Minibinder designs against RecX

The target is regulatory protein RecX from Chlamydiota.

Target sequence: MSYSEEDRVKKQAFLYLARRSFFTEELSLKLAQKGFSKEVIDKVLDLCIKQGFLDDQKLTQQLVERARDRGFGSKAIWFKLCCRVGINSSVLQQVILETEKNQWVSLQKLIQKKSHQIQLLDPKQKNRWIAKMLRRGYGYEEIIRCLEEV

Starting binder sequence: MSIWEEMEKEIRELAKEWAEGKRSKKDVRGSALQIMHDKYKKRGQKPDSEEIQRLKKMVEEILKEQ

Here is the predicted structure of the unmutated complex.
Amino acid sequence: MSYSEEDRVKKQAFLYLARRSFFTEELSLKLAQKGFSKEVIDKVLDLCIKQGFLDDQKLTQQLVERARDRGFGSKAIWFKLCCRVGINSSVLQQVILETEKNQWVSLQKLIQKKSHQIQLLDPKQKNRWIAKMLRRGYGYEEIIRCLEEV
Amino acid sequence: MSIWEEMEKEIRELAKEWAEGKRSKKDVRGSALQIMHDKYKKRGQKPDSEEIQRLKKMVEEILKEQ
């Protein structure tokens, strides 16, 4: 049985999507590397979008949420994701802003894990913890405010 | 037969072909998603992200059983 280029592109797209989620442009570039025409790629990816197998906004939300669950603050999330192939930087910034309250919650959880120990920390140990939180992408004023509320 | 029973039956046939050395795991996984896409589209339906993840988990469970 002979398959159209559209059928071959569709098969390859689902091979990629079975491995992980993709941004639309990211998947388009991978399919182009296989030598398929852009016209057929765009047609197949539109079908994938309409059927929910591609959703750039939802993928952006999931990546930001995962980073917040790992304890990263907004600055670190931006730098980790802003150059990801196919991400829309305006959408990323919007998602980070919309979840900013979750940054405060995440920082409070990290402090609560150490809450009784934080009260006992000498200034050198507190400064090391502050430096660790800065590297995770939290703001200094936010960190200090959280420490004062413990 | 429900759409999920139909998909499972077809995926089990693909997994059997893998166990017989006739098909790769990669192809089973990709074909499973294509089966879901085609069956939902034929019924005028759209899977949500939880259903897609559920299918991926079912494929891995079926492959382990072989």

All structures and binding effects here are computed rather than measured, and they may be mistaken.

1. Were the binder to take on K9V/K26E/K41P, the predicted result would be essentially no change in binding. Binder position 9, in helix 1, has no lasting target contact with either residue. In helix 2, K26 rests against target L15, which E26 only grazes. P41 meets target Q51 as K41 does, but the hydrogen bond from binder Q45 to Q51, made through backbone, disappears. The starting design remains the parent sequence.

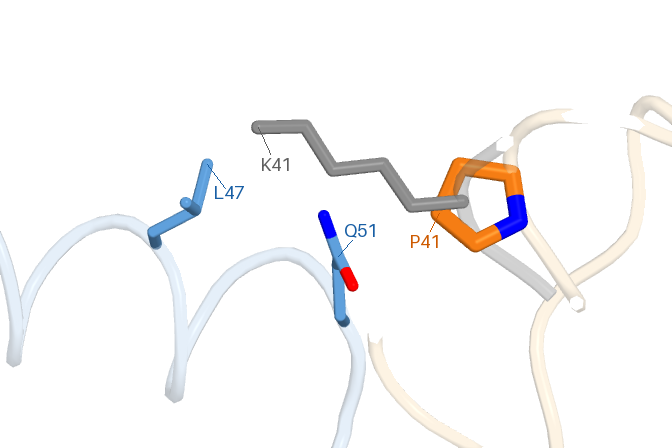
K41P near target L47 and Q51, with the old side chain in gray, the new one in orange and target residues in blue. Here and below, any dashes link polar atoms that lie close in one sampled model; a bond that most other predictions lack is treated as absent in the text.

2. The binder is altered by K41P alone, and its predicted grip on the target loosens. Proline again lies against target Q51, and binder Q45 again loses its hydrogen bond. Lacking a backbone NH, proline may distort the end of helix 2 and shift the following loop. The contacts do not explain why the first mutant tolerates it. The swap is dropped.

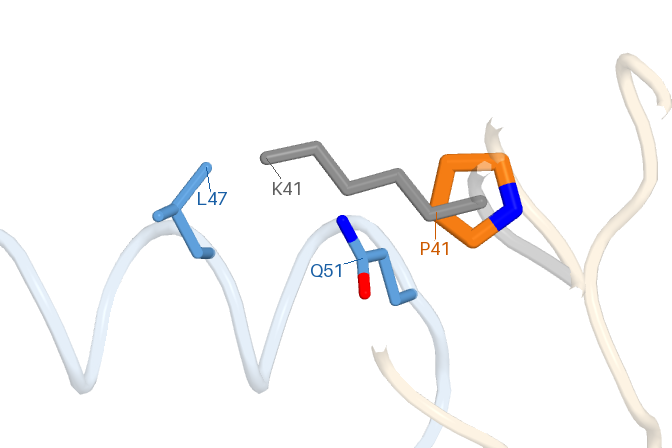
K41P beside target L47 and Q51.

3. For R29T, the computed verdict is strongly destabilizing for binding. Binder R29, in helix 2, only brushes target A18, yet the mutant has no reliable bound pose. So slight a contact cannot explain the loss, although β-branched threonine may suit the helix less well. R29 stays.

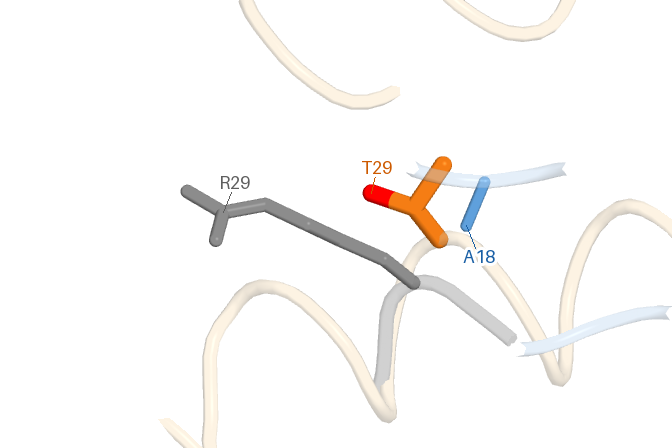
R29T next to target A18.

4. Predicted affinity with S49T is about unaltered. Binder S49, in helix 3, hardly reaches target K58, whereas threonine lies against that lysine and hydrogen-bonds to it. The added contact brings no clear benefit, so the parent sequence stands.

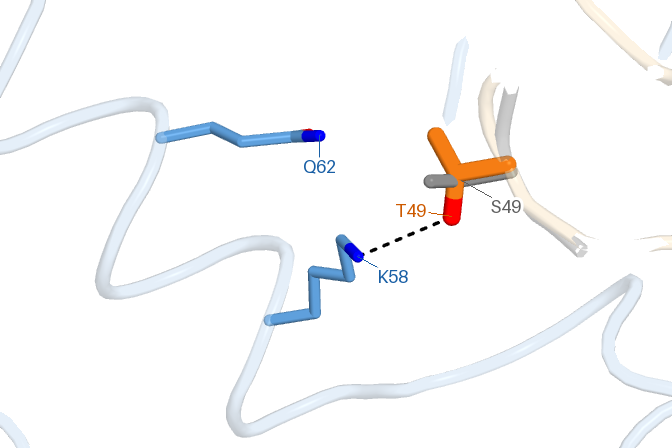
S49T with target K58 and Q62.

5. In the K26R/G30A/Q34N mutant, predicted recognition of the target is far poorer, with no dependable pose. In the parent's helix 2, K26 contacts target L15, Q34 contacts target F14, and G30 lightly touches target F14, L15 and A18. Even a methyl group at position 30 might crowd this close approach, but the three effects cannot be separated. None of the swaps is kept.

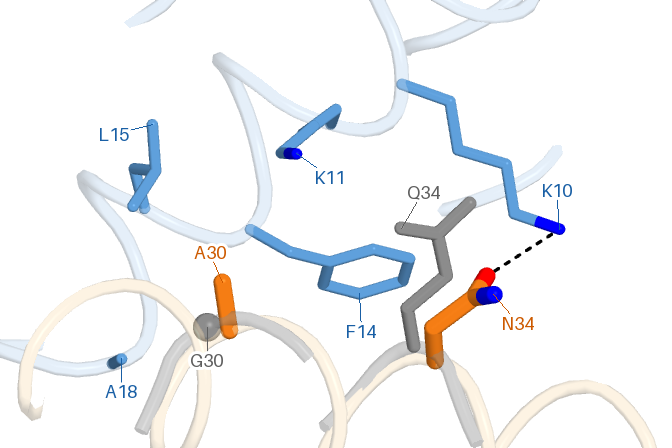
G30A and Q34N facing target K10, K11, F14, L15 and A18.

6. The H37F mutant is predicted to bind the target better. Binder H37, in helix 2, sits among target K10, F14, Q51 and F53 and hydrogen-bonds to K10. Phenylalanine gives up that bond, keeps all those neighbors and also reaches target L47. A nonpolar ring probably suits this site, which is lined by aromatic and aliphatic groups, better than polar histidine does. This mutant becomes the parent sequence.

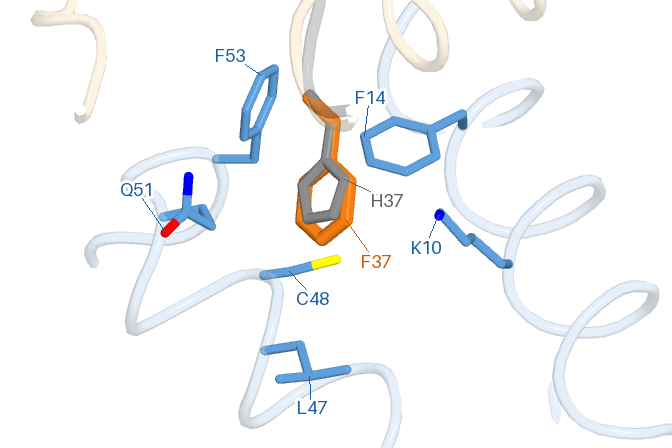
H37F among target K10, F14, L47, Q51 and F53.

7. Adding Y40D would give a large loss of predicted binding. Binder Y40, in helix 2, only skims target Q51, but with aspartate the complex cannot be modelled with confidence. The target contact does not account for this; the ring may instead support the binder's own fold. Y40 is retained.

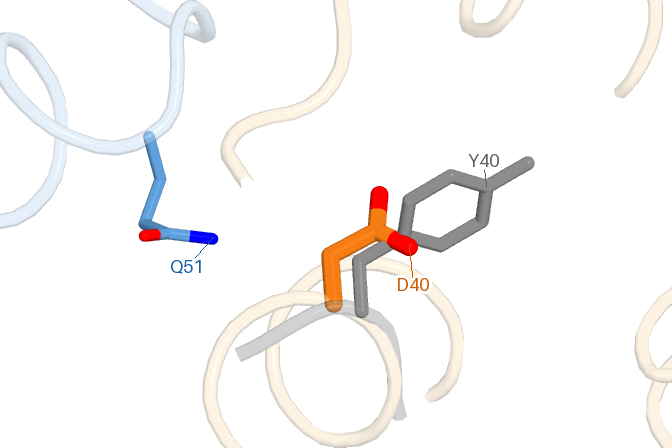
Y40D near target Q51, with the mutant laid onto the parent's pose.

8. With K46H, the binder's modelled grip is greatly loosened, and no convincing pose remains. Binder K46 lies in the loop between helices 2 and 3, against target Q51. A shorter, stiffer and mostly uncharged histidine may be unable to fit there as lysine does. The parent sequence is unchanged.

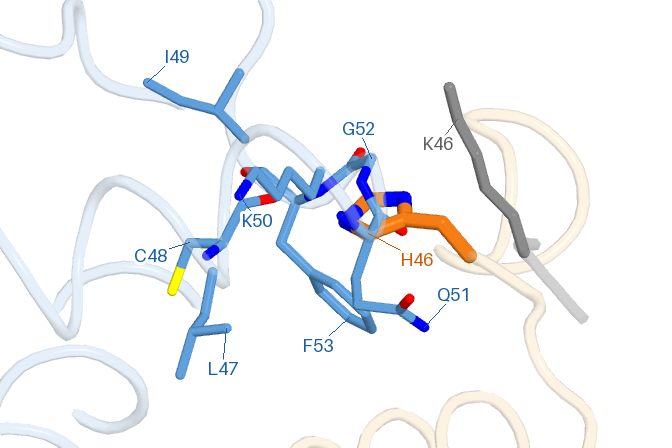
K46H beside target residues L47 through F53, overlaid on the parent's pose.

9. The combination L33F/F37I/P47A is predicted to be strongly destabilizing for binding, leaving no trustworthy pose. In the parent, L33 in helix 2 nestles against target F14, L17 and A18, F37 fills the neighboring site, and loop residue P47 rests on target F53. Adding a ring at 33 while removing one at 37 could spoil the fit, though no single swap can be blamed. All three are discarded.

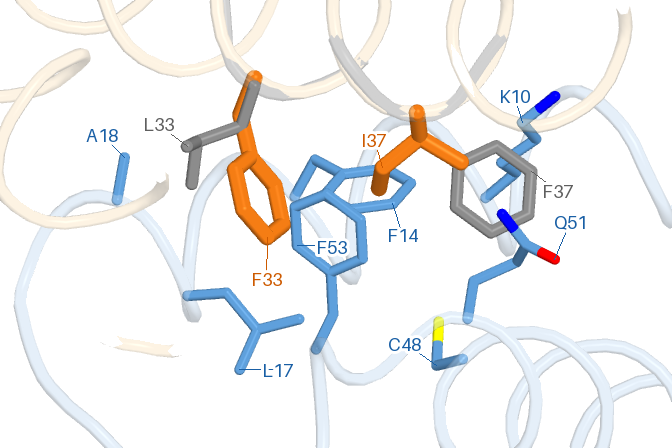
F37I and L33F with target K10, F14, L17, A18, Q51 and F53, shown on the parent's pose.

10. Predicted affinity with K56Q is severely compromised. Binder K56, in helix 3, hydrogen-bonds to the backbone of target L17 and leans on target A18, while the mutant finds no credible pose. Glutamine can also donate hydrogen bonds, so lysine's reach or positive charge is probably what matters. K56 stays.

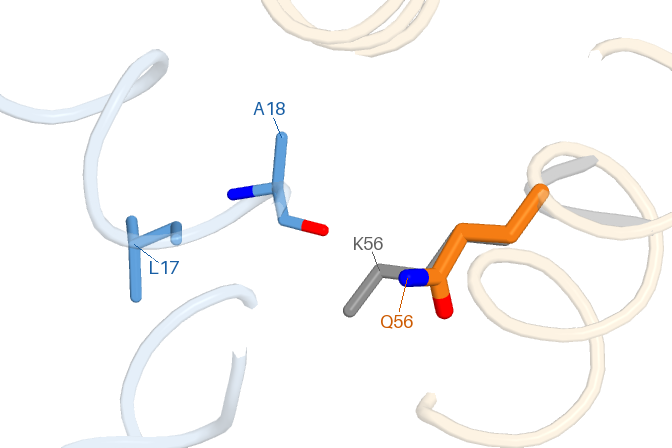
K56Q near target L17 and A18, placed on the parent's pose.

11. In the K46Q mutant, modelled recognition of the target is much poorer. The contact of binder K46 with target Q51 again gives way to an uncertain pose. Since flexible glutamine fares as poorly as histidine, the loop may need lysine's length or charge. The swap is not kept.

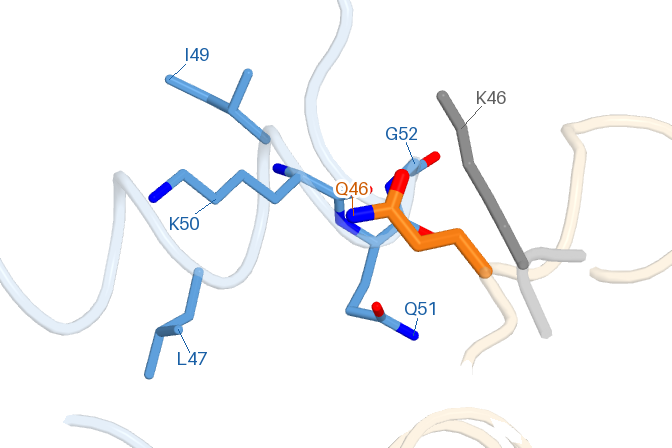
K46Q by target L47, I49, K50, Q51 and G52, superimposed on the parent's pose.

12. The L33Y mutant is expected to bind far worse, and no reliable pose emerges. Binder L33 fits against the nonpolar patch of target F14, L17 and A18. Tyrosine's broad ring is probably the wrong size or shape, which would also fit the result for the mutant carrying L33F. Leucine remains.

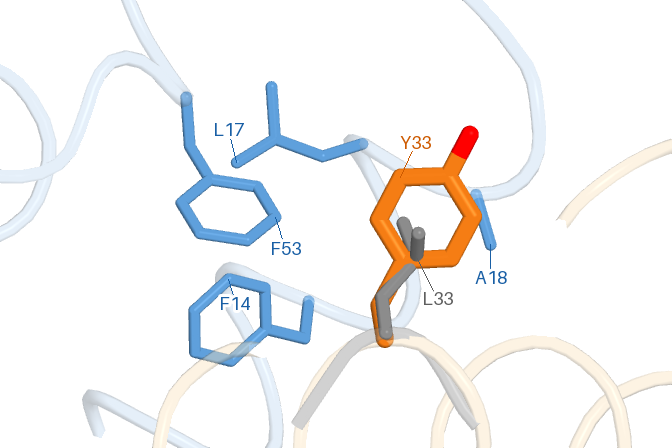
L33Y facing target F14, L17, A18 and F53.

13. Were the binder to take on Q34M/D38E/P47A, predicted binding would improve. In helix 2, Q34 contacts target K10 and F14, whereas M34 lies along target K11 and F14, a plausible place for a flexible nonpolar chain. E38 preserves D38's salt bridge with target K10. A47 rests on target F53 as proline did and adds a backbone-to-backbone hydrogen bond with target Q51, probably through the NH that proline lacks. Binder K46 now also touches target G52, although binder K41 comes near the like charge of target K10. Credit cannot be assigned to one swap, but the result suggests that P47A was not the main problem in mutant 9. All three enter the parent sequence.

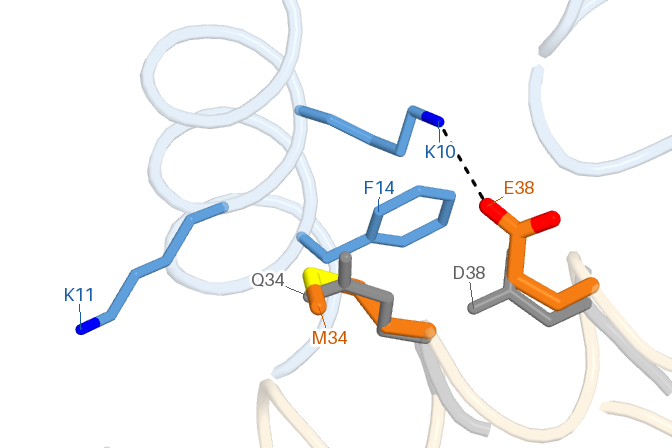
Q34M and D38E with target K10, K11 and F14.

14. The binder is altered by D27N/M34E/K41Q, and its predicted grip stays about as it was. Position 27, in helix 2, only grazes target K11 and L15 with either residue. E34 keeps the contact with target F14 but loses target K11. Q41 removes the like-charge pairing with target K10 and adds a hydrogen bond involving backbone to its contact with target Q51. Gains and losses may cancel, and the parent sequence stands.

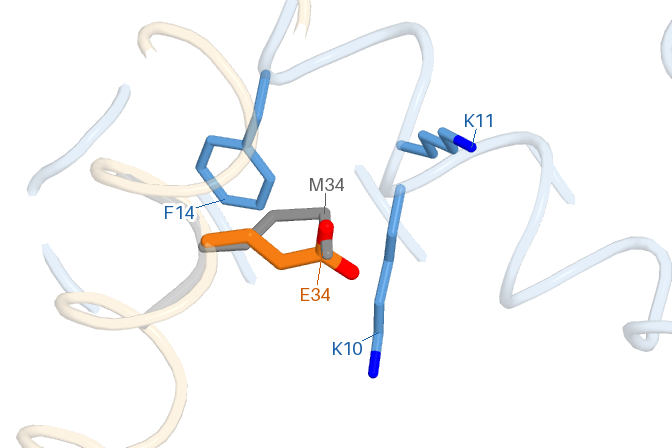
M34E near target K10, K11 and F14.

15. For L33H/F37V/K41R, the computed verdict is strongly destabilizing for binding, with no dependable pose. Histidine puts a polar ring where binder L33 meets target F14, L17 and A18. Valine is probably too small to span target K10, F14, L47, Q51 and F53 as F37 does, and R41 would keep a positive charge near target K10. The effects are not separable, and none of the swaps is adopted.

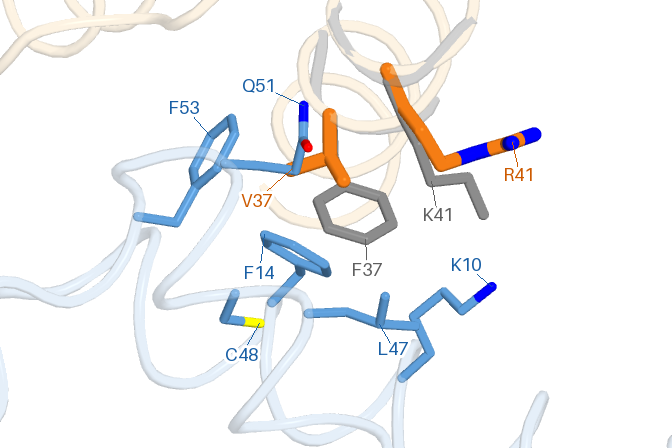
F37V and K41R with target K10, F14, L47, Q51 and F53, laid onto the parent's pose.

16. Predicted affinity with L33I is essentially unaltered. Like leucine, binder I33 contacts target F14 and A18, but it trades target L17 for F53, and binder M34 gains a contact with target K10. An aliphatic side chain of the same size seems to serve equally well. The parent keeps L33.

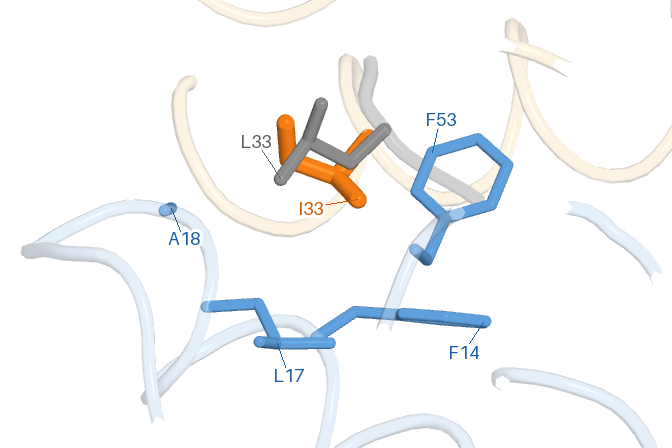
L33I against target F14, L17, A18 and F53.

17. In the L55V mutant, predicted recognition of the target is intact. Neither residue at this helix 3 position makes a lasting target contact, which fits the neutral result. The swap is not carried forward.

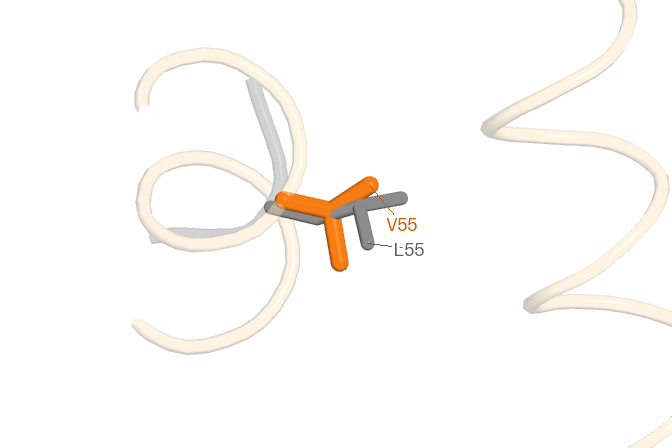
L55V, with no target residue close enough to be drawn.

The best design overall is mutant 13, which carries Q34M/H37F/D38E/P47A relative to the start. It has a confidently modelled interface and is predicted to bind far better than the starting design.

Final binder sequence: MSIWEEMEKEIRELAKEWAEGKRSKKDVRGSALMIMFEKYKKRGQKADSEEIQRLKKMVEEILKEQ

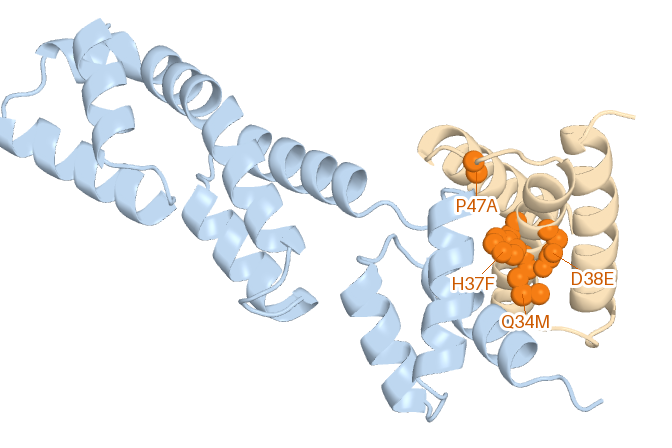
The final complex, with the target in pale blue, the binder in pale orange and side chains that differ from the start as orange spheres.

The predictions favor a binder that covers the nonpolar surface around target F14 and F53 with well-fitting side chains. Binder position 37 does best with phenylalanine, the only swap that improves predicted binding alone, and position 33 suits leucine or isoleucine. Binder M36 and I52 also cover target F53. The favored combination adds methionine at 34, though it may not be essential, an acid at 38 to pair with target K10, and alanine at 47, whose backbone bonds to target Q51. Lysine is preferred at binder 46, beside target Q51 and G52, and at 56, for the backbone of target L17.

The predictions argue against rings at binder 33, proline at 41, and the R29T and Y40D swaps, despite the light target contacts of those last two positions. Small branched residues at 37 and a larger residue at 30 are also suspect, though they appear only alongside other swaps.